User: The target is an IS110 family transposase from Rhodobacterales, possibly just one domain of it: MNTVSPERVIGIDVSRDWLDIHCLPGGERFRLPNAPEGHAQAVTMARRQGALVCFEATGGQEWRLWAALDAAEIVTRQLPPAQIKAFAASRGTRAKTDRIDAELIARFMVFRPDAGRSHPAGKVRGLRA

The starting binder is a nanobody, numbered sequentially along its chain: QVQLVETGGGLVQAGGSLRLSCAASGRTSRLNAMAWFRQAPGTEREFVALINRGGSTEYADSVKGRFVISRDNDKNMAYLQMNSLKSEDTAIYYCGANYLSGDPPLTSEDYYLYWGQGTQVTVSS

Predicted starting complex, target first:
Amino acid sequence: MNTVSPERVIGIDVSRDWLDIHCLPGGERFRLPNAPEGHAQAVTMARRQGALVCFEATGGQEWRLWAALDAAEIVTRQLPPAQIKAFAASRGTRAKTDRIDAELIARFMVFRPDAGRSHPAGKVRGLRA
Amino acid sequence: QVQLVETGGGLVQAGGSLRLSCAASGRTSRLNAMAWFRQAPGTEREFVALINRGGSTEYADSVKGRFVISRDNDKNMAYLQMNSLKSEDTAIYYCGANYLSGDPPLTSEDYYLYWGQGTQVTVSS
Repeated sequence: MNTVSPERVIGIDVSRDWLDIHCLPGGERFRLPNAPEGHAQAVTMARRQGALVCFEATGGQEWRLWAALDAAEIVTRQLPPAQIKAFAASRGTRAKTDRIDAELIARFMVFRPDAGRSHPAGKVRGLRA
Repeated sequence: QVQLVETGGGLVQAGGSLRLSCAASGRTSRLNAMAWFRQAPGTEREFVALINRGGSTEYADSVKGRFVISRDNDKNMAYLQMNSLKSEDTAIYYCGANYLSGDPPLTSEDYYLYWGQGTQVTVSS
């Protein structure tokens, strides 16, 4: 399978209250609330840019955002934190914390374009279609 | 879930003034930027001015020194004071709003999620 690096990527660092956003290749940085209004804006941004949206697995904080993106048919990838941390270590970058940020998430997606998982509901919809 | 309604448009002679208002209603507590864009016949919608929730402003070069944007966060209102109006200012003026904070300045229409229906400003000679 030929996996082509995405031309536009939106990396999102999801926390309880906030979505921190890093857009590639342009490098723009934004913040949105982790709430329905912020999810709606994230969908609009991704659609207008034609961007793939990626974020790390957080065990739940990303689930509502992910569902909103999938319902809008935005291409998404949930990325494994361990691989992102390994990517950061291989670059020689060190944060004062072990926290993964939105830029790192976006750059990892560009580095590993076949990484991550698609939304499970998208698979079910495809079977019924 | 935000509705925007513009008021204050009309016909004015060149050199005159108008004040536009934009009222936001609905789930407004997390809105960040409010902005004015305008569109003349046969042109693309162009940025005029923005103000974020903290009061920082940006202006298009064509209106600097003549237009002043301001905001009342308690009333969910944004205002555009337009002075020294020129025929080139004739356009439909649209209010936009979003939830984004960030860098660079939010001057592209692509950054705005909600829009009003617009108010006509006509500047006669």

How does it sit?

Reply: All structures and binding effects here are computed, not measured. The binder's CDR3 lies along a target strand, with S101 and D103 pairing backbone to backbone with target R31 and R29. Binder L100, L106 and Y111 gather around target F30, while Y99, D110 and L113 meet a neighboring helix spanning target E37 to R48. In CDR1, binder R30 touches target P33.

User: Binder L100 packs against target F30, L32, Q41 and M45, and L113 against A40, Q41 and T44. Would a candidate with L100Y and L113V be predicted to beat the starting design?

Reply: Probably not; it would fall far short. No reliable pose emerges. Tyrosine may crowd the space between strand and helix, but the two mutations can't be separated here.

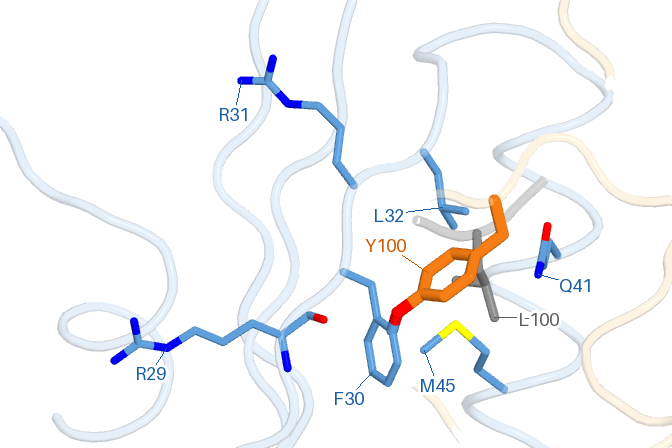
L100Y near target F30, L32, Q41 and M45, with the old side chain gray, the new one orange and target residues blue. Only one of the repeated predictions is pictured each time, with dashes for its possible hydrogen bonds; some don't hold up in repeat predictions, and the text doesn't count them.

User: What happens to predicted binding with L100P alone, replacing that same leucine between strand and helix?

Reply: It gets much weaker, with no dependable placement. Proline lacks leucine's reach and constrains the backbone, so it probably fits this site poorly.

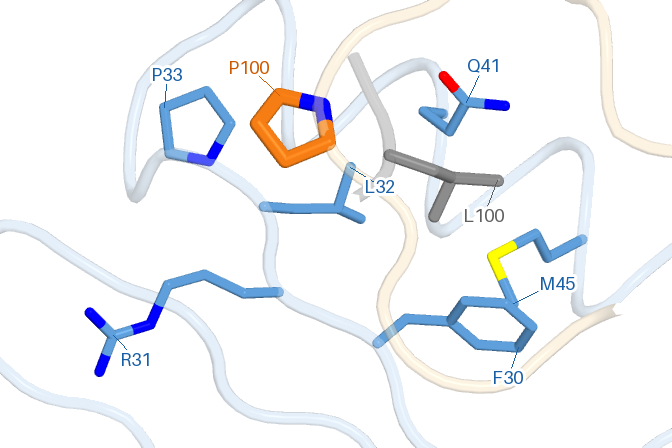
L100P laid onto the earlier pose, near target F30, L32, Q41 and M45.

User: Binder Y111 rests on target F30 and makes a backbone hydrogen bond to Q41. Is Y111F a predicted improvement or regression?

Reply: A large regression, leaving the pose uncertain. Only a hydroxyl is removed, so a polar group may matter here, though the contacts don't show why.

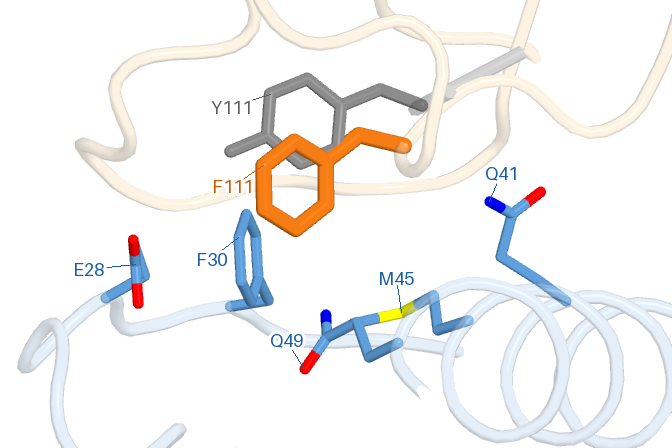
Y111F near target E28, F30, Q41 and M45.

User: Binder D110 lies against target R48 and bonds to it through the backbone. Does D110W, together with Y111H beside target F30 and Q41, sacrifice predicted binding strength?

Reply: No, predicted strength improves, making this the current lead. W110 covers target F30, M45 and R48, and H111 preserves the tyrosine's contacts. Binder L100 gains a backbone hydrogen bond to Q41, while Y112 loses its own to R48. Broader packing could help, as could histidine's polar ring, but neither mutation can take sole credit.

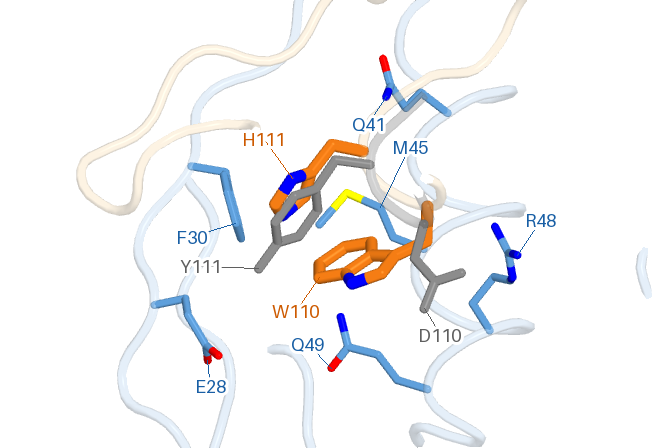
D110W and Y111H near target E28, F30, M45 and R48.

User: Binder E109 only grazes target R48. How would binding shift if the current lead took on E109Y?

Reply: It is predicted to weaken sharply, with no convincing pose. So light a contact explains little; perhaps the acid suits the nearby arginine or supports the loop.

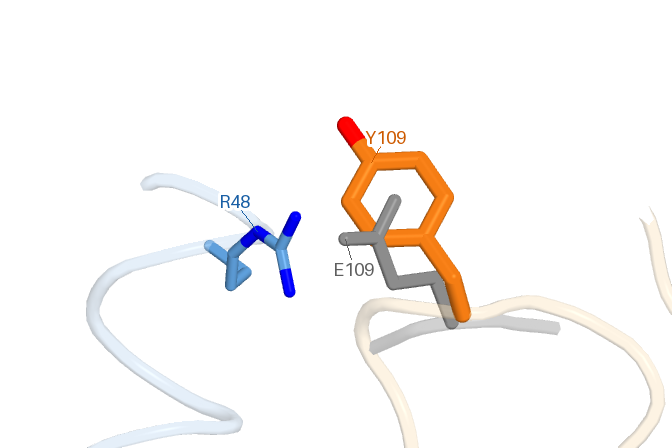
E109Y laid onto the earlier pose, near target R48.

User: Binder D103 has both backbone pairing and a salt bridge with target R29. I only have budget for candidates expected to improve binding. Does D103S qualify?

Reply: It doesn't; predicted binding is about flat, so D103 stays. Serine keeps the pairing and loses the salt bridge, suggesting the charge contributes little.

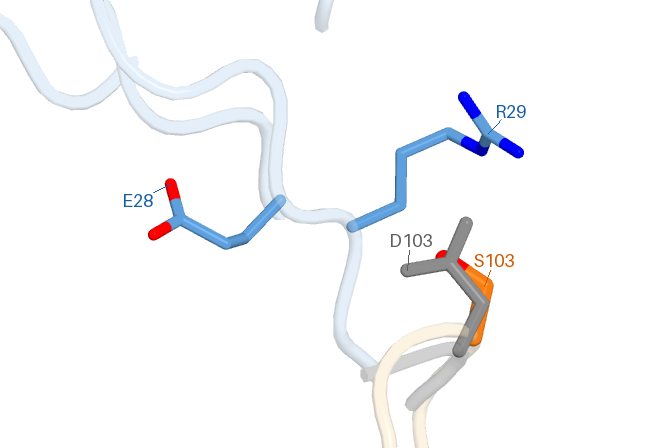
D103S near target E28 and R29.

User: In the current lead, binder L100 packs on target F30, L32, Q41 and M45, with its added backbone bond to Q41. Would L100Y by itself bind better?

Reply: Probably not; it is predicted to fall well behind, without a trustworthy pose. With proline also faring badly, this largely greasy site seems to need leucine's size and shape.

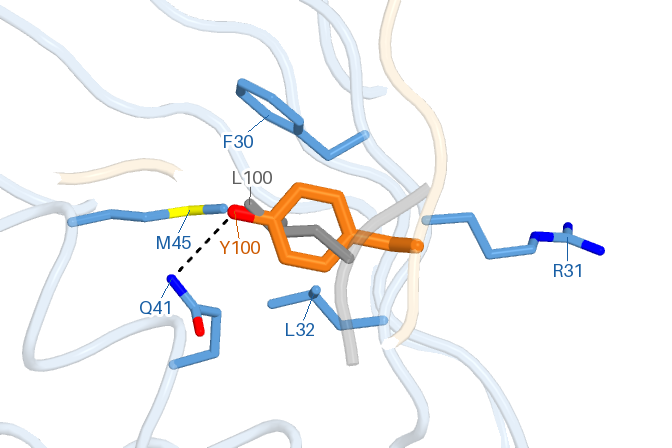
L100Y near target F30, L32, Q41 and M45.

User: Binder S101 pairs with the backbone of target R31. What happens if we go with S101A?

Reply: Predicted binding gets weaker. The pairing survives, and binder E109 even gains a backbone hydrogen bond to target R48. The contacts don't explain the drop, though serine's hydroxyl may help steady the loop.

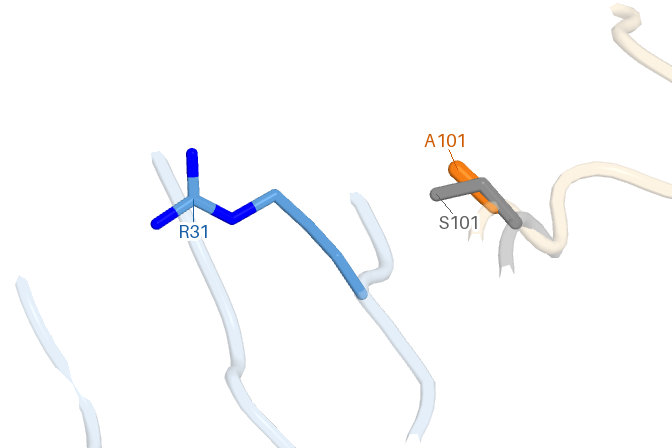
S101A beside target R31.

User: Binder P104 sits against target E28 and F30. Is P104S expected to be a step forward or back?

Reply: A step forward in predicted binding, and it joins the current lead. S104 retains that packing and bonds to target R29's backbone through both its backbone and side chain, although binder L100 loses its bond to Q41. Unlike proline, serine offers a backbone NH and a hydroxyl, which probably suit an exposed strand edge.

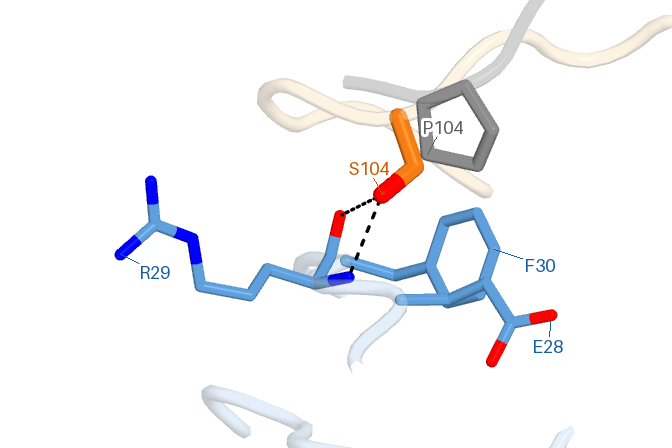
P104S near target E28, R29 and F30.

User: Binder A33, in CDR1, has no lasting contact with the target. Does A33T cost binding strength?

Reply: Yes, it is predicted to. Threonine makes no steady contact either, but binder S104 loses its backbone pairing with target R29. The larger, branched side chain may nudge CDR3 indirectly.

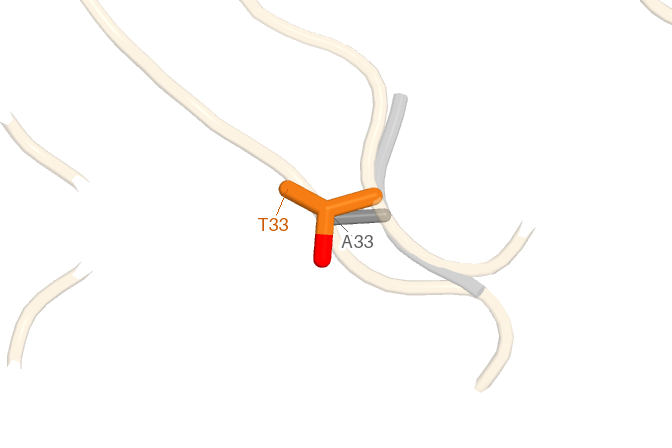
A33T, with no target residue close enough to draw.

User: Binder R30 touches target P33, and L100 nestles among target F30, L32, Q41 and M45. How would R30Y with L100D shift binding?

Reply: It would likely weaken greatly; the prediction finds no settled pose. Burying a charge in leucine's site is a plausible cause, although R30Y's share is unknown.

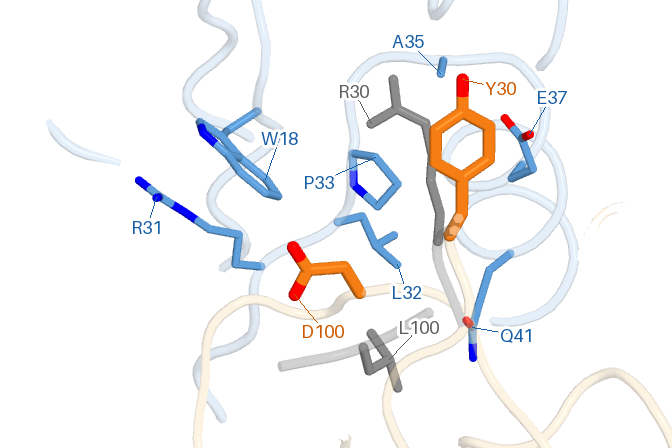
L100D and R30Y laid onto the earlier pose, near target L32, P33, E37 and Q41.

User: Binder Y99 packs on target E37 and makes a backbone bond to Q41, while S101 pairs with R31. Does Y99V with S101L earn a place in my budget?

Reply: It doesn't; predicted binding goes down. V99 keeps its bond and touches target P33, E37 and Q41. L101 stays paired and packs on target W18 and R31, and binder R30 reaches E37. However, binder S104 loses its pairing with R29, and L113 leaves T44. The added packing may displace the loop, through either mutation.

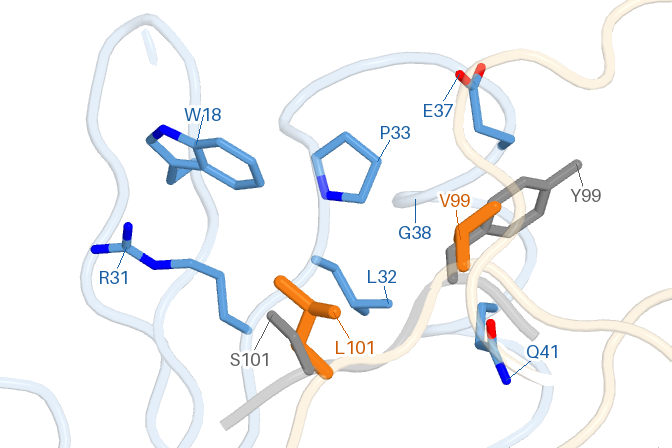
Y99V and S101L near target W18, R31, P33, E37 and Q41.

User: Binder W110 now spreads across target F30, M45, R48 and Q49. Would W110E be expected to outdo the current lead?

Reply: Most likely, yes, and it becomes the current lead. Its own contacts don't explain this: E110 gives up the packing and sits near the like charge of target E28. Elsewhere, binder H111 gains a hydrogen bond to E28, R27 forms a salt bridge with target E37, and R30 packs on E37, while L113 leaves A40. Removing the bulky ring may let the binder settle into these contacts.

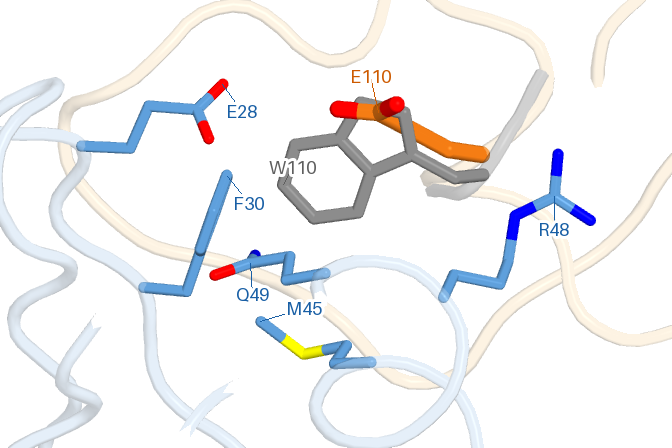
W110E near target E28, F30, M45 and R48.

User: Binder N98 just brushes target Q41. What does N98Y do to binding?

Reply: Predicted binding drops steeply, and no clear pose remains. A large ring may not fit near the base of CDR3.

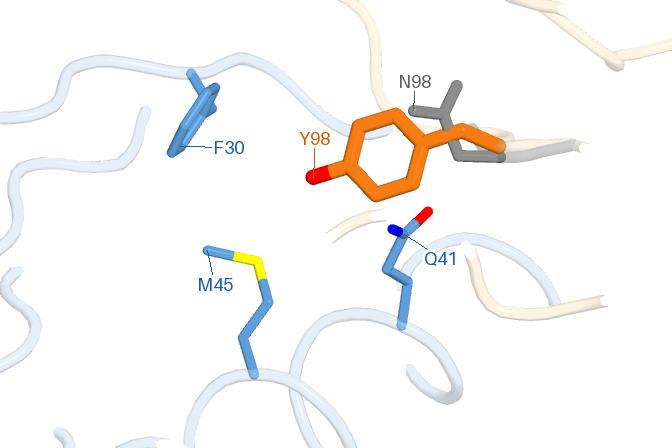
N98Y laid onto the earlier pose, near target F30, Q41 and M45.

User: Binder Y112 also has only marginal contact with target Q41. Is Y112S a predicted gain or loss?

Reply: A large loss, with the binder no longer reliably placed. Target contacts hardly account for that, so the ring may brace CDR3 itself.

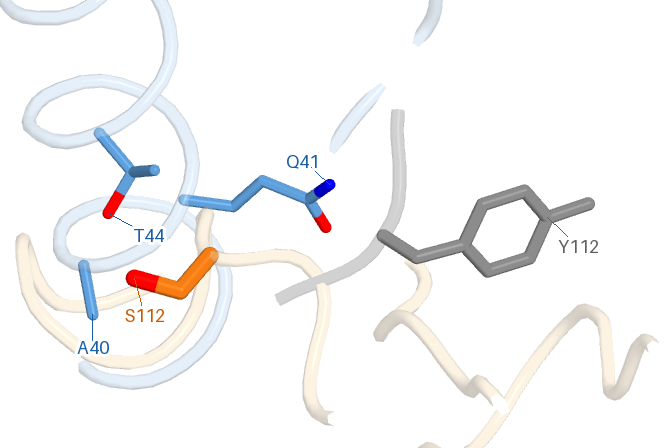
Y112S laid onto the earlier pose, near target A40, Q41 and T44.

User: Binder S101 now holds target R31's backbone with its hydroxyl as well as its own backbone. Does S101M sacrifice strength?

Reply: Yes, predicted strength falls. Methionine stays paired and packs on target W18, R31 and L32, and binder L113 regains A40. But the hydroxyl bond goes, along with binder D103's and S104's pairing to R29 and R27's salt bridge to E37. Greasy contact seems a poor trade for those bonds.

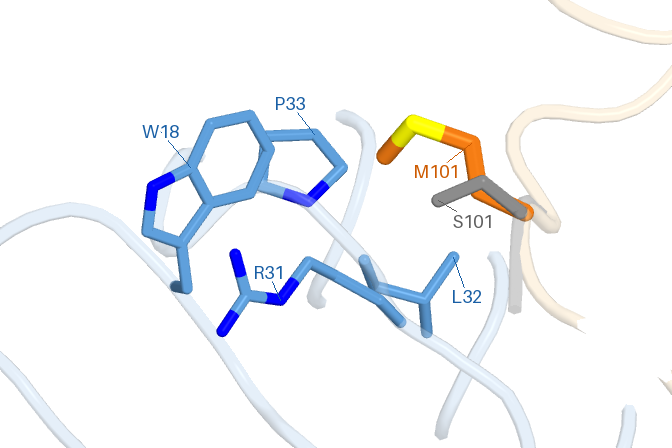
S101M near target W18, R31, L32 and P33.

User: How would binding shift with S101V, a smaller replacement for that serine on target R31?

Reply: It would likely weaken. Valine pairs with R31 and binder L113 regains target A40, but D103 and S104 again lose their pairing with R29. Alanine, valine and methionine differ in size yet all lack the hydroxyl, which points to that group.

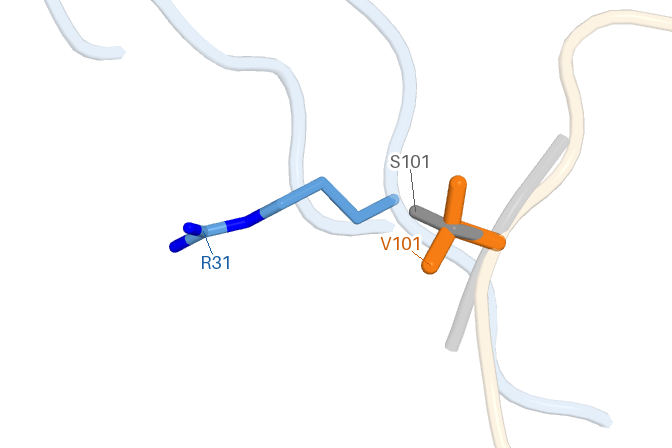
S101V beside target R31.

User: Would Y112A, trimming the binder tyrosine that skims target Q41, qualify for my budget?

Reply: It wouldn't; predicted binding goes far down, with no credible pose. Serine and alanine both remove the ring, supporting a structural role for it.

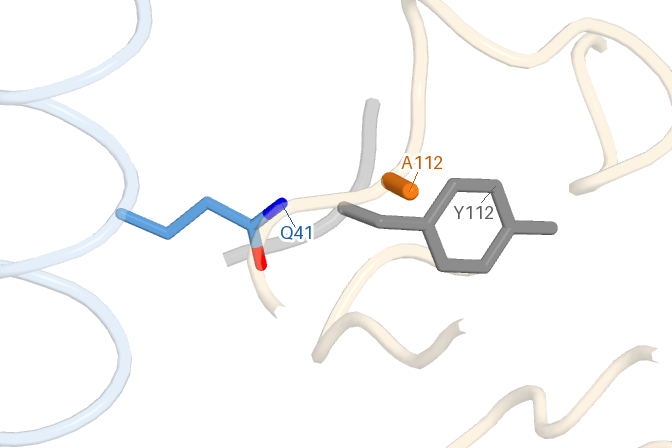
Y112A near target Q41.

User: Which design is best overall?

Reply: The one carrying P104S, D110E (by way of tryptophan) and Y111H. It is predicted to bind far better than the start, with a confidently modelled interface: QVQLVETGGGLVQAGGSLRLSCAASGRTSRLNAMAWFRQAPGTEREFVALINRGGSTEYADSVKGRFVISRDNDKNMAYLQMNSLKSEDTAIYYCGANYLSGDSPLTSEEHYLYWGQGTQVTVSS

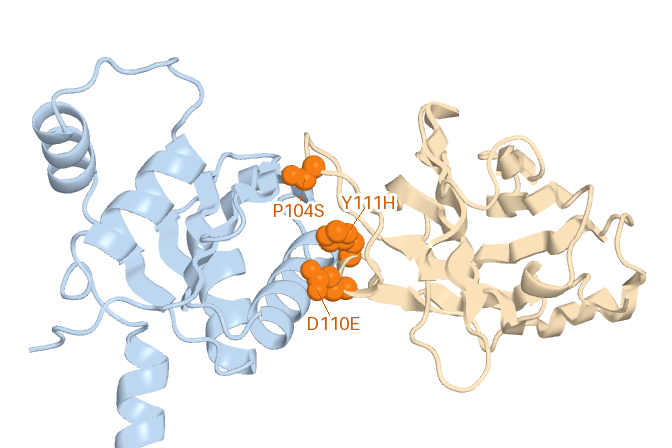
The whole final complex, with the target pale blue, the binder pale orange and side chains that differ from the start as orange spheres.

User: What does this target want from a binder?

Reply: The predictions favor a CDR3 paired along target R29 and R31, with small hydroxyl side chains at binder 101 and 104. Binder 103 supplies backbone pairing and accepts aspartate or serine. Leucine at 100 fills the site formed by target F30, L32, Q41 and M45, flanked by binder Y99, L106 and L113. At 111, a polar ring is favored, with histidine touching target F30 and bonding to E28. At 110, glutamate beats tryptophan, and the CDR1 arginines R27 and R30 complement target E37.

The predictions argue against tyrosine, proline or probably a charge at 100, nonpolar residues at 101, and phenylalanine at 111. They also favor keeping binder A33, N98, E109 and Y112, whose replacement hurts even though they make little or no target contact.